Researcher: The target is a YwqK family antitoxin from a Streptomyces toxin-antitoxin system.

Its sequence is: MKTRIEEDDCDFGDDMLVYHNGEPLTGEVVTRDAEGRMISLVHYVGGITSGPQTHWYADGSKKTEGTVMRGEAVGEWRSWHANGQLSEYTLFSQHGEYMRRQRWDKDGNLTVDKSYTA

The starting minibinder is: RSAAEQLIQIAKSDARLVLRNLLARVKRKRMISLEELKQVLDFMAEYSDIDENELAVLKEVIEEAKEKGLDEYAEAFQEFYNKLTQ

Folding the sequences together gives this model.
């Protein structure tokens, strides 16, 4: 059963773990801005980020999404400008290493395109 | 894997979480070395997506570092903030 927990109910350790009610957190954590709008949904297992992550602008449009495996970003990650245009594509290895990074400005012009040698 | 390396791995996906960890470290006076901190902040300045929500946490980190008398750390955090807002 997935449990959705508010970030304000979490304790952040100096040991890289996130806790809820004294236990390393397993579940989904929601972050809200000052107006109560959802800006983040992050999955945790045993106090460590693991699973999908989605971040939003205050208006509900997507800002960033991707997957984390045991605290490391893996696979394809995408980010968007507030105007809805793609701003970044990143490909991570299964070990959280950059494999490719592409960035676009708000007009859709490619400004960064970098491939990394394994 | 050092604490700085672990924080950098987290920063690739969630800069806010890194700042929350750093805030917890400041509150407890359990900071990583100044050199390690600068590595983490330099990485975040170039690679992380930081907007008003992350900046709000960073402001708390700076204020707490000053309150705890961690002046060199507060200075490093302030330089990072200034770089992000220029």
């Amino acid at each position: 059963m997935k449990t959705r927990i508010e970030e304000d109910d979490c304790d952040f350790g100096d040991d890289m773990l996130v806790y809820h009610n004294g236990e390393p957190l397993t579940g989904e954590v929601v972050t809200r801005d000052a107006e109560g709008r959802m800006i983040s949904l992050v999955h945790y297992v045993g106090g460590i980020t693991s699973g999908p992550q989605t971040h939003w602008y205050a208006d509900g449009s997507k800002k960033t999404e991707g997957t984390v495996m045991r605290g490391e970003a893996v696979g394809e990650w995408r980010s968007w400008h507030a105007n809805g245009q793609l701003s970044e594509y990143t490909l991570f290895s299964q070990h959280g290493e950059y494999m490719r990074r592409q960035r676009w400005d708000k007009d859709g012009n490619l400004t960064v395109d970098k491939s990394y040698t394994a | 894997r050092s604490a700085a390396e672990q924080l950098i791995q987290i920063a690739k996906s969630d800069a806010r979480l890194v700042l929350r960890n750093l805030l917890a470290r400041v509150k407890r006076k359990r900071m990583i070395s100044l050199e390690e901190l600068k590595q983490v902040l330099d990485f975040m300045a170039e690679y992380s997506d930081i907007d008003e929500n992350e900046l709000a946490v960073l402001k708390e980190v700076i204020e707490e570092a000053k309150e705890k008398g961690l002046d060199e750390y507060a200075e490093a955090f302030q330089e990072f903030y200034n770089k992000l807002t220029q």

Modeller: Every structure and outcome here is a computed prediction, untested by experiment.

Researcher: The first candidate combines Q6N and R20Q. Binder Gln6 rests against target Met16, and binder Arg20 against target Phe12. Is binding diminished?

Modeller: No, it is predicted to be undiminished, though no better, so the starting sequence remains the working design. Asn6 and Gln20 keep the same partners, which suggests that shorter polar side chains can supply these contacts.

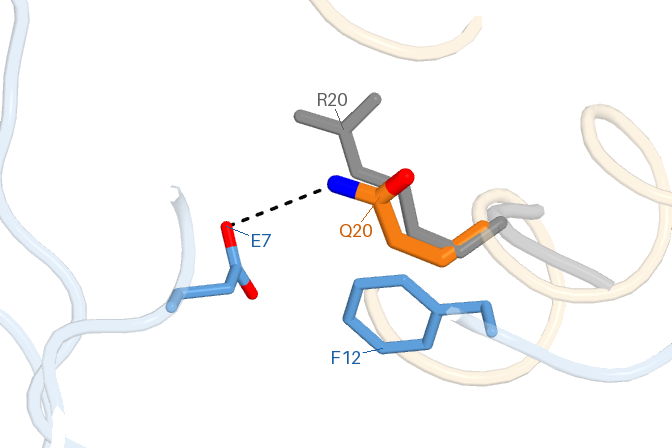
R20Q near target Glu7 and Phe12, with the old side chain in gray, the new one in orange and target residues in blue. Each close-up shows one of several predicted models, with close polar atoms joined by dashes; only those that persist from model to model count as bonds in the text.

Researcher: Binder Leu7 touches target Met16, while binder Tyr47 lies against target Tyr98 and Arg101. How do L7Y and Y47N together alter recognition?

Modeller: Predicted recognition improves, and this becomes the working design. Tyr7 still meets Met16, while Asn47 trades aromatic packing for hydrogen bonds to Arg101, one through its own backbone. Elsewhere, binder Arg28 gains a hydrogen bond to the target's Phe12 backbone and a salt bridge with target Asp14. The added polar contacts may explain the gain, but neither replacement can take sole credit.

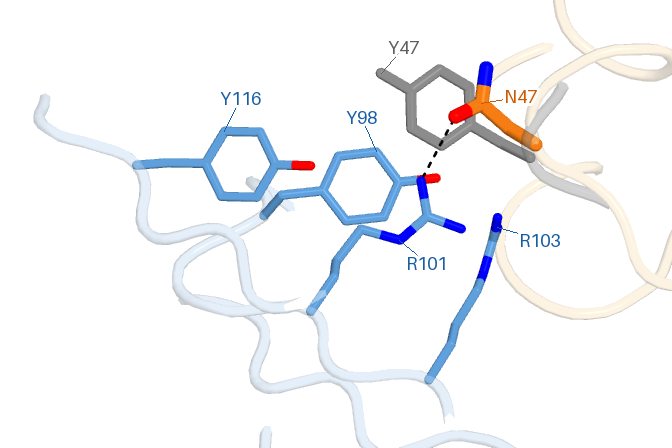
Y47N with target Tyr98, Arg101, Arg103 and Tyr116.

Researcher: Q6L again replaces the binder glutamine beside target Met16. Does binding get worse or better?

Modeller: Worse, the prediction says, so Gln6 stays. Leucine also touches Met16, and binder Gln9 picks up contact with target Glu72, so the contacts don't explain the loss. The position may prefer a polar side chain.

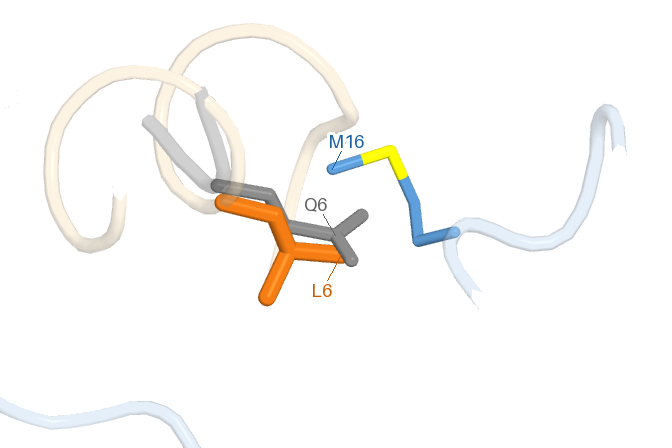
Q6L beside target Met16.

Researcher: Binder Tyr7 leans on target Met16, and binder Asp51 forms a salt bridge from a loop to target Lys63. Gain, loss or no change from Y7V with D51M?

Modeller: A large predicted loss, and neither is kept. No reliable bound arrangement emerges, so there are no new contacts to describe. Methionine cannot pair with lysine's charge, and valine is small and less comfortable in a helix; either could be responsible.

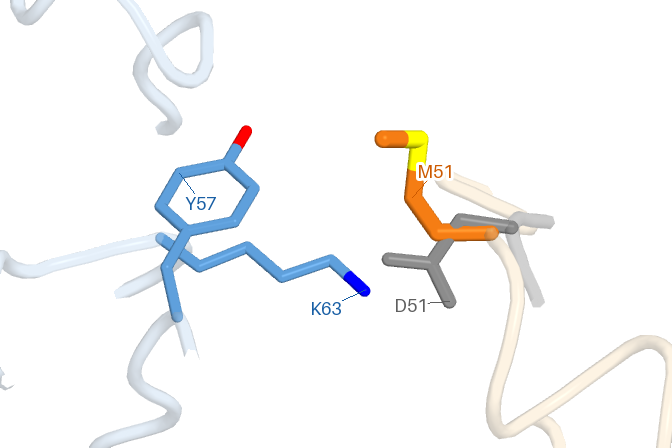
D51M with target Tyr57 and Lys63.

Researcher: Binder Arg25 lies against target Asp14 and hydrogen-bonds to its backbone, while binder Asn53 touches target Ile39. Rate R25M with N53M as positive, negative or null for affinity.

Modeller: Negative, as modelled, so the working design stands. Met53 keeps the Ile39 contact, but Met25 only grazes Asp14, and binder Arg28 loses its hydrogen bond to target Phe12. Binder Ile10 and Ala24 now reach target Met16 and Asp14, respectively. That extra packing probably fails to repay the lost hydrogen bonds, although the replacements cannot be judged separately.

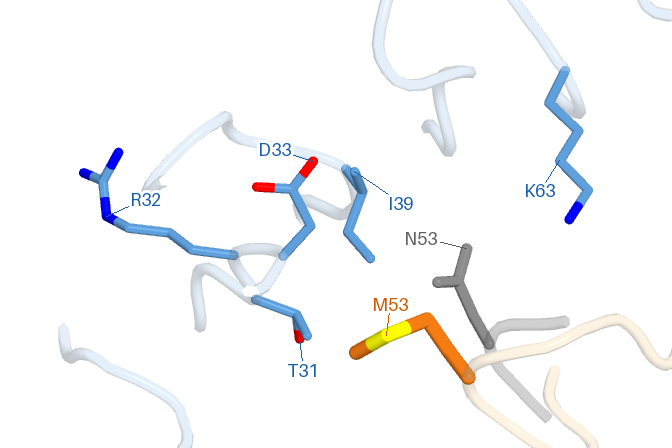
N53M among target Thr31, Arg32, Asp33, Ile39 and Lys63.

Researcher: Glu46, in the binder's third helix, hardly reaches target Arg103. Up, down or flat: how does E46P affect binding?

Modeller: Flat in the prediction, and Glu46 is retained. Proline has equally little contact with Arg103. It often disrupts helices, but seems tolerated at this peripheral position.

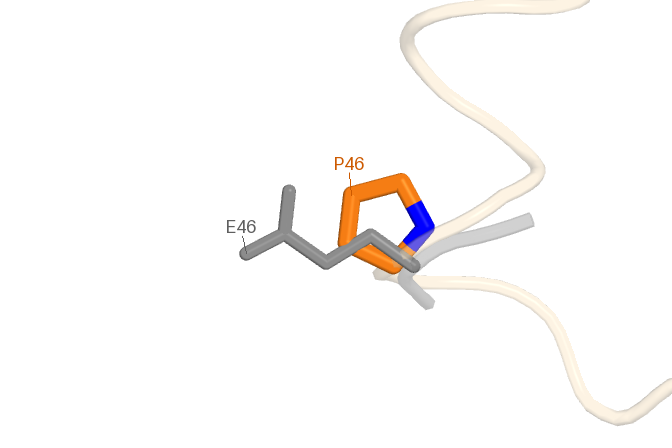
E46P, with no target residue near enough to be drawn.

Researcher: Binder Arg25 holds the backbone of target Asp14, and binder Phe43 sits against target Tyr98. Is binding diminished with R25Y and F43M?

Modeller: Yes, predicted binding is greatly diminished, and both are dropped. The candidate has no dependable placement on the target. Tyrosine may fail to reproduce arginine's hydrogen bond beside an acidic residue, or methionine may fit Tyr98 less well than a ring does.

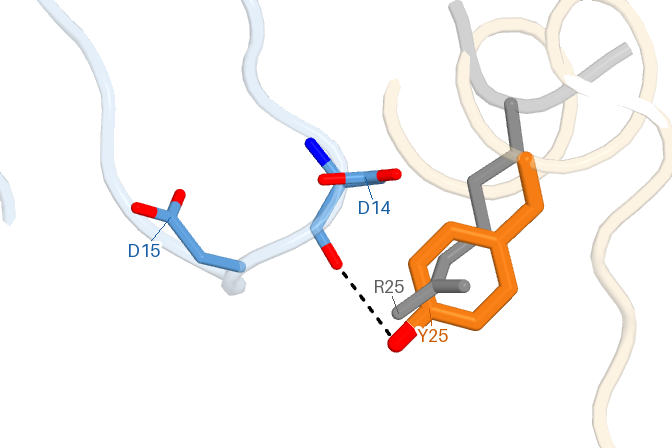
R25Y with target Asp14 and Asp15.

Researcher: The binder's own Asp14, in the loop between its first two helices, only brushes target Val42, Gln53 and His55. How does D14Y alter recognition?

Modeller: Recognition is predicted to improve, and Tyr14 joins the working design. It packs against all three of those strand residues, so the large ring plausibly covers a surface that aspartate left open. The gain comes even though binder Arg28 loses its links to target Phe12 and Asp14.

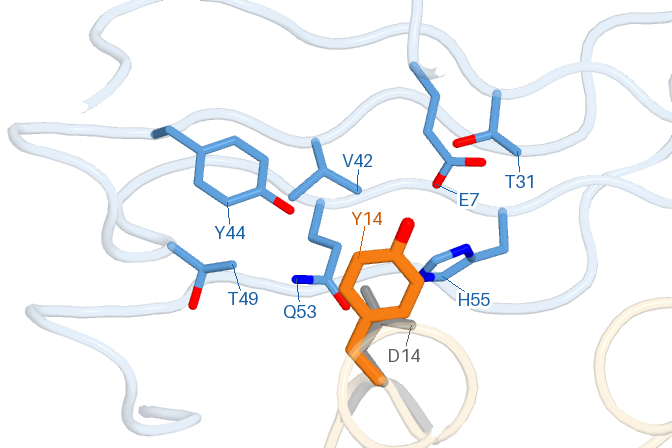
D14Y with nearby target residues, including Thr31, Val42, Gln53 and His55.

Researcher: Asn21, in the binder's second helix, touches target Met16 and hydrogen-bonds to the backbone of target Gly13. Does binding get worse or better with N21H?

Modeller: Better, by the prediction, so His21 is carried forward. It keeps both contacts and adds packing against target Phe12. Binder Ala24 also meets Phe12, while binder Arg16 and Arg20 settle against target Glu7. Histidine probably suits this spot because one side chain offers both a hydrogen-bonding group and a flat ring.

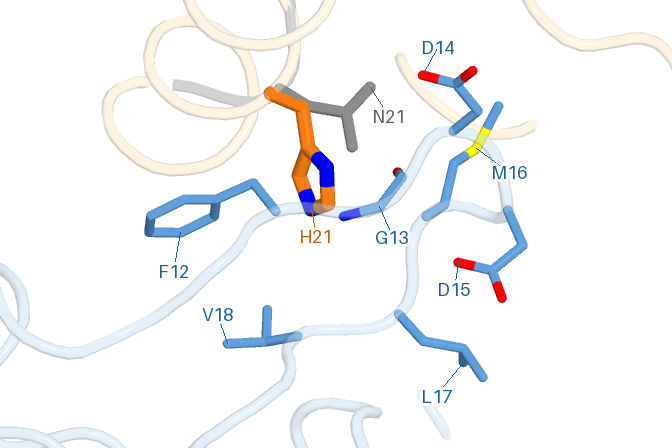
N21H beside the target stretch from Phe12 to Val18.

Researcher: Binder Gln6 contacts target Met16, whereas Ala45, in the binder's third helix, has no steady target partner. Gain, loss or no change from Q6R with A45L?

Modeller: A large computed loss, so neither is adopted. Arg6 still touches Met16 and Leu45 finds no lasting partner, but the binder shifts, and its Arg16 loses both target Thr31 and the packing and salt bridge with target Glu7. Leucine's bulk might disturb the binder's helices, though this pair alone cannot assign the blame.

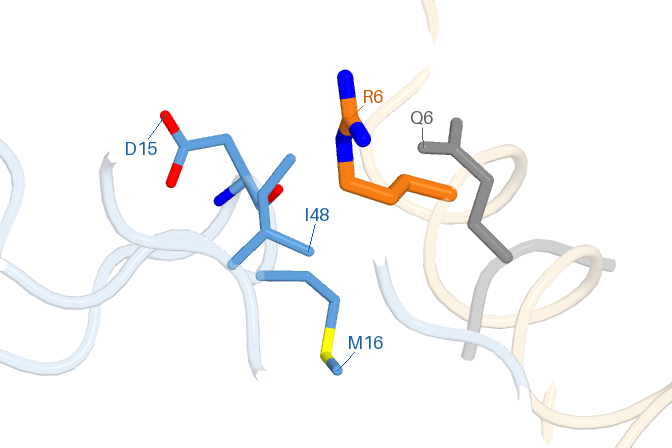
Q6R with target Asp15, Met16 and Ile48.

Researcher: In the working design, binder Arg20 now packs against target Glu7 and Phe12 and forms salt bridges with target Glu7 and Asp8. Rate R20E as positive, negative or null for affinity.

Modeller: Strongly negative in the prediction, so Arg20 stays. The binder sits differently, with Glu20 just skimming target His55. Neutral glutamine is tolerated here in the first candidate, albeit in another background, so repulsion from the acidic pair is a likelier cause than the absence of arginine alone.

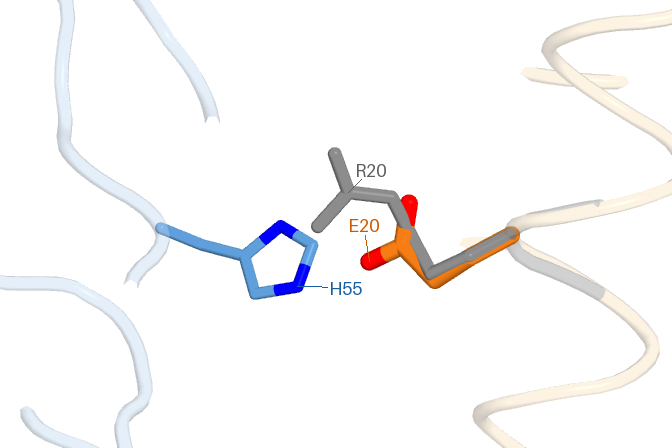
R20E near target His55, with the old binder laid onto the new pose.

Researcher: Binder Gln9 makes only glancing contact with target Gly71, Glu72, His95 and Gly96. Does Q9I send binding up, down or leave it flat?

Modeller: Flat, as computed, and the working design keeps Gln9. Isoleucine does rest against Glu72, but a hydrocarbon beside a charged loop residue probably offers little.

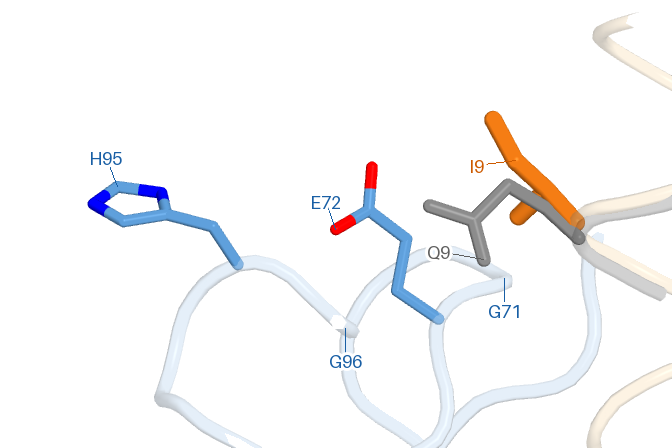
Q9I with target Gly71, Glu72, His95 and Gly96.

Researcher: Q6R now comes with D71T. Binder Gln6 touches target Met16, and Asp71, in the binder's fifth helix, has no consistent target contact. Is binding diminished?

Modeller: No, predicted binding is about the same, and the working design is unchanged. Arg6 keeps Met16 and adds a hydrogen bond to the target's Asp15 backbone, while Thr71 remains unengaged. Arginine's acceptability here points toward A45L, alone or in combination, as the cause of the earlier large loss.

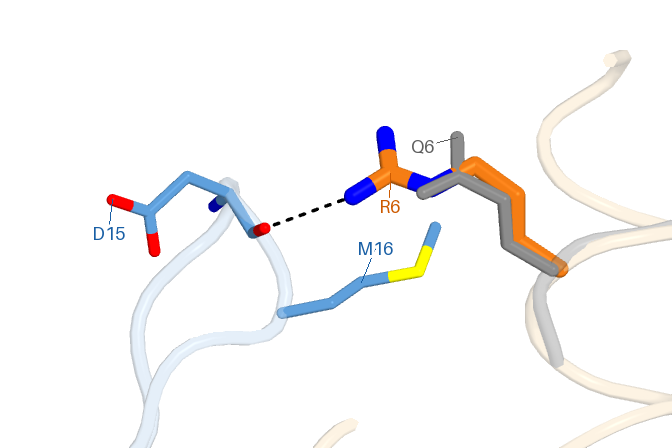
Q6R with target Asp15 and Met16.

Researcher: Binder Tyr7 meets target Met16. Binder His21 lies against target Phe12 and Met16 and hydrogen-bonds to the target's Gly13 backbone. How do Y7L and H21M alter recognition?

Modeller: Modelled recognition is unchanged, so Tyr7 and His21 remain. Leu7 and Met21 preserve the packing, without the Gly13 hydrogen bond. Packing may therefore matter most at position 21, and Y47N may have mattered more than L7Y earlier, though opposing effects could be cancelling here.

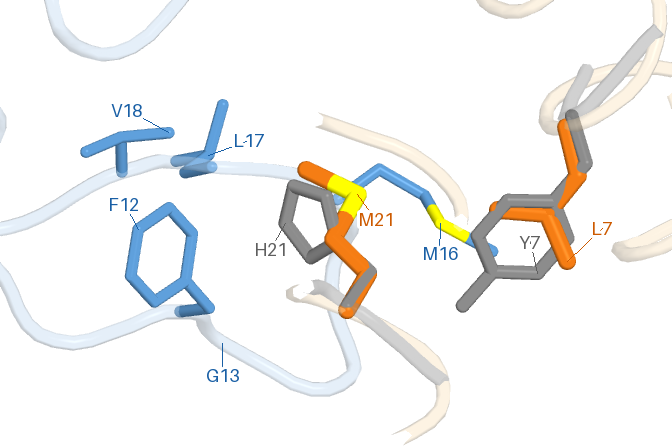
H21M and Y7L with target Phe12, Gly13, Met16, Leu17 and Val18.

Researcher: Ala24, in the binder's second helix, touches target Phe12. Does binding get worse or better with A24G?

Modeller: Neither is expected, and Ala24 stays. Glycine scarcely reaches Phe12, which suggests that alanine's methyl group contributes little.

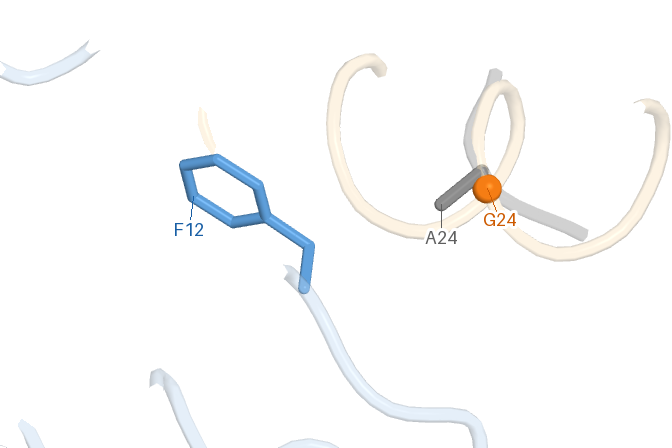
A24G beside target Phe12.

Researcher: Leu84, in the binder's fifth helix, has no lasting contact with the target. Gain, loss or no change from L84A?

Modeller: No predicted change, so Leu84 is kept. Ala84 has no steady partner either, which probably explains the result. Binder Arg16 loses its packing against target Glu7 without evident cost.

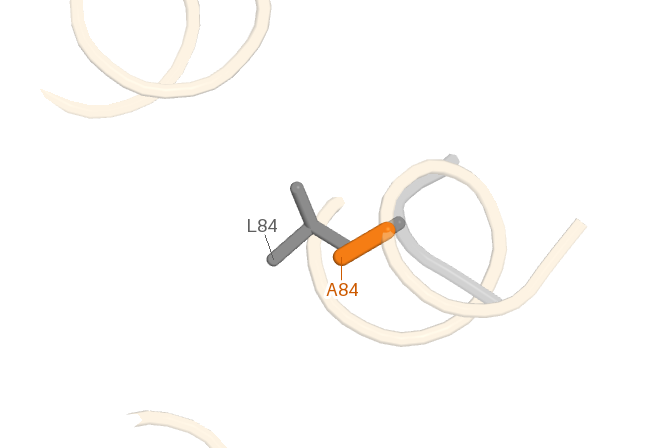
L84A, with no target residue close enough to be shown.

Researcher: Which design is best overall?

Modeller: The working design carrying L7Y, D14Y, N21H and Y47N. It is predicted to bind far better than the start, with a confidently modelled interface.

Its sequence is: RSAAEQYIQIAKSYARLVLRHLLARVKRKRMISLEELKQVLDFMAENSDIDENELAVLKEVIEEAKEKGLDEYAEAFQEFYNKLTQ

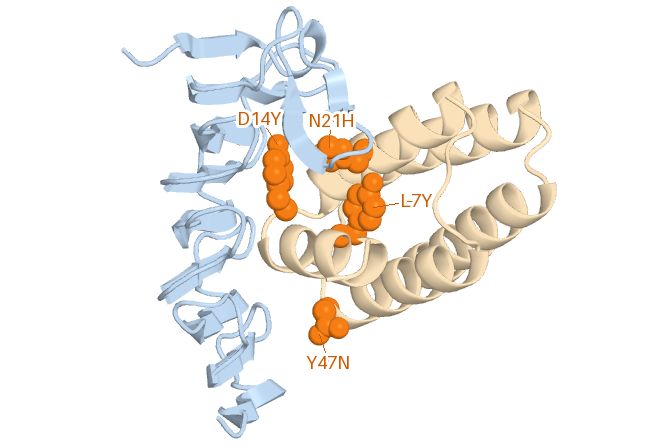
The whole final complex, with the target in pale blue, the binder in pale orange and side chains that differ from the start as orange spheres.

Researcher: What does this target want from a binder?

Modeller: The predictions most clearly favor rings that both pack and hydrogen-bond at two binder positions. Tyr14 covers target Val42 and His55 and, in the final complex, bonds to target Thr31. His21 lies against target Phe12 and Met16, where methionine may also serve. Paired replacements give less direct support for a small polar residue at binder position 47 facing target Arg101, and for tyrosine or leucine at position 7 against target Met16.

They also favor complementary charges. Binder Arg16 and Arg20 meet the target's acidic Glu7 and Asp8 patch, binder Arg25, Arg28 and Arg30 gather around target Asp14, and binder Asp51 pairs with target Lys63.

In the binder, the predictions argue against a negative charge at position 20 and leucine at 6. Replacing Arg25, Phe43 or Asp51, or introducing Val7, Leu45 or Met53, also looks risky, though each loses only as part of a pair. Positions 9, 24, 46 and 84 accept the replacements tried without any predicted gain.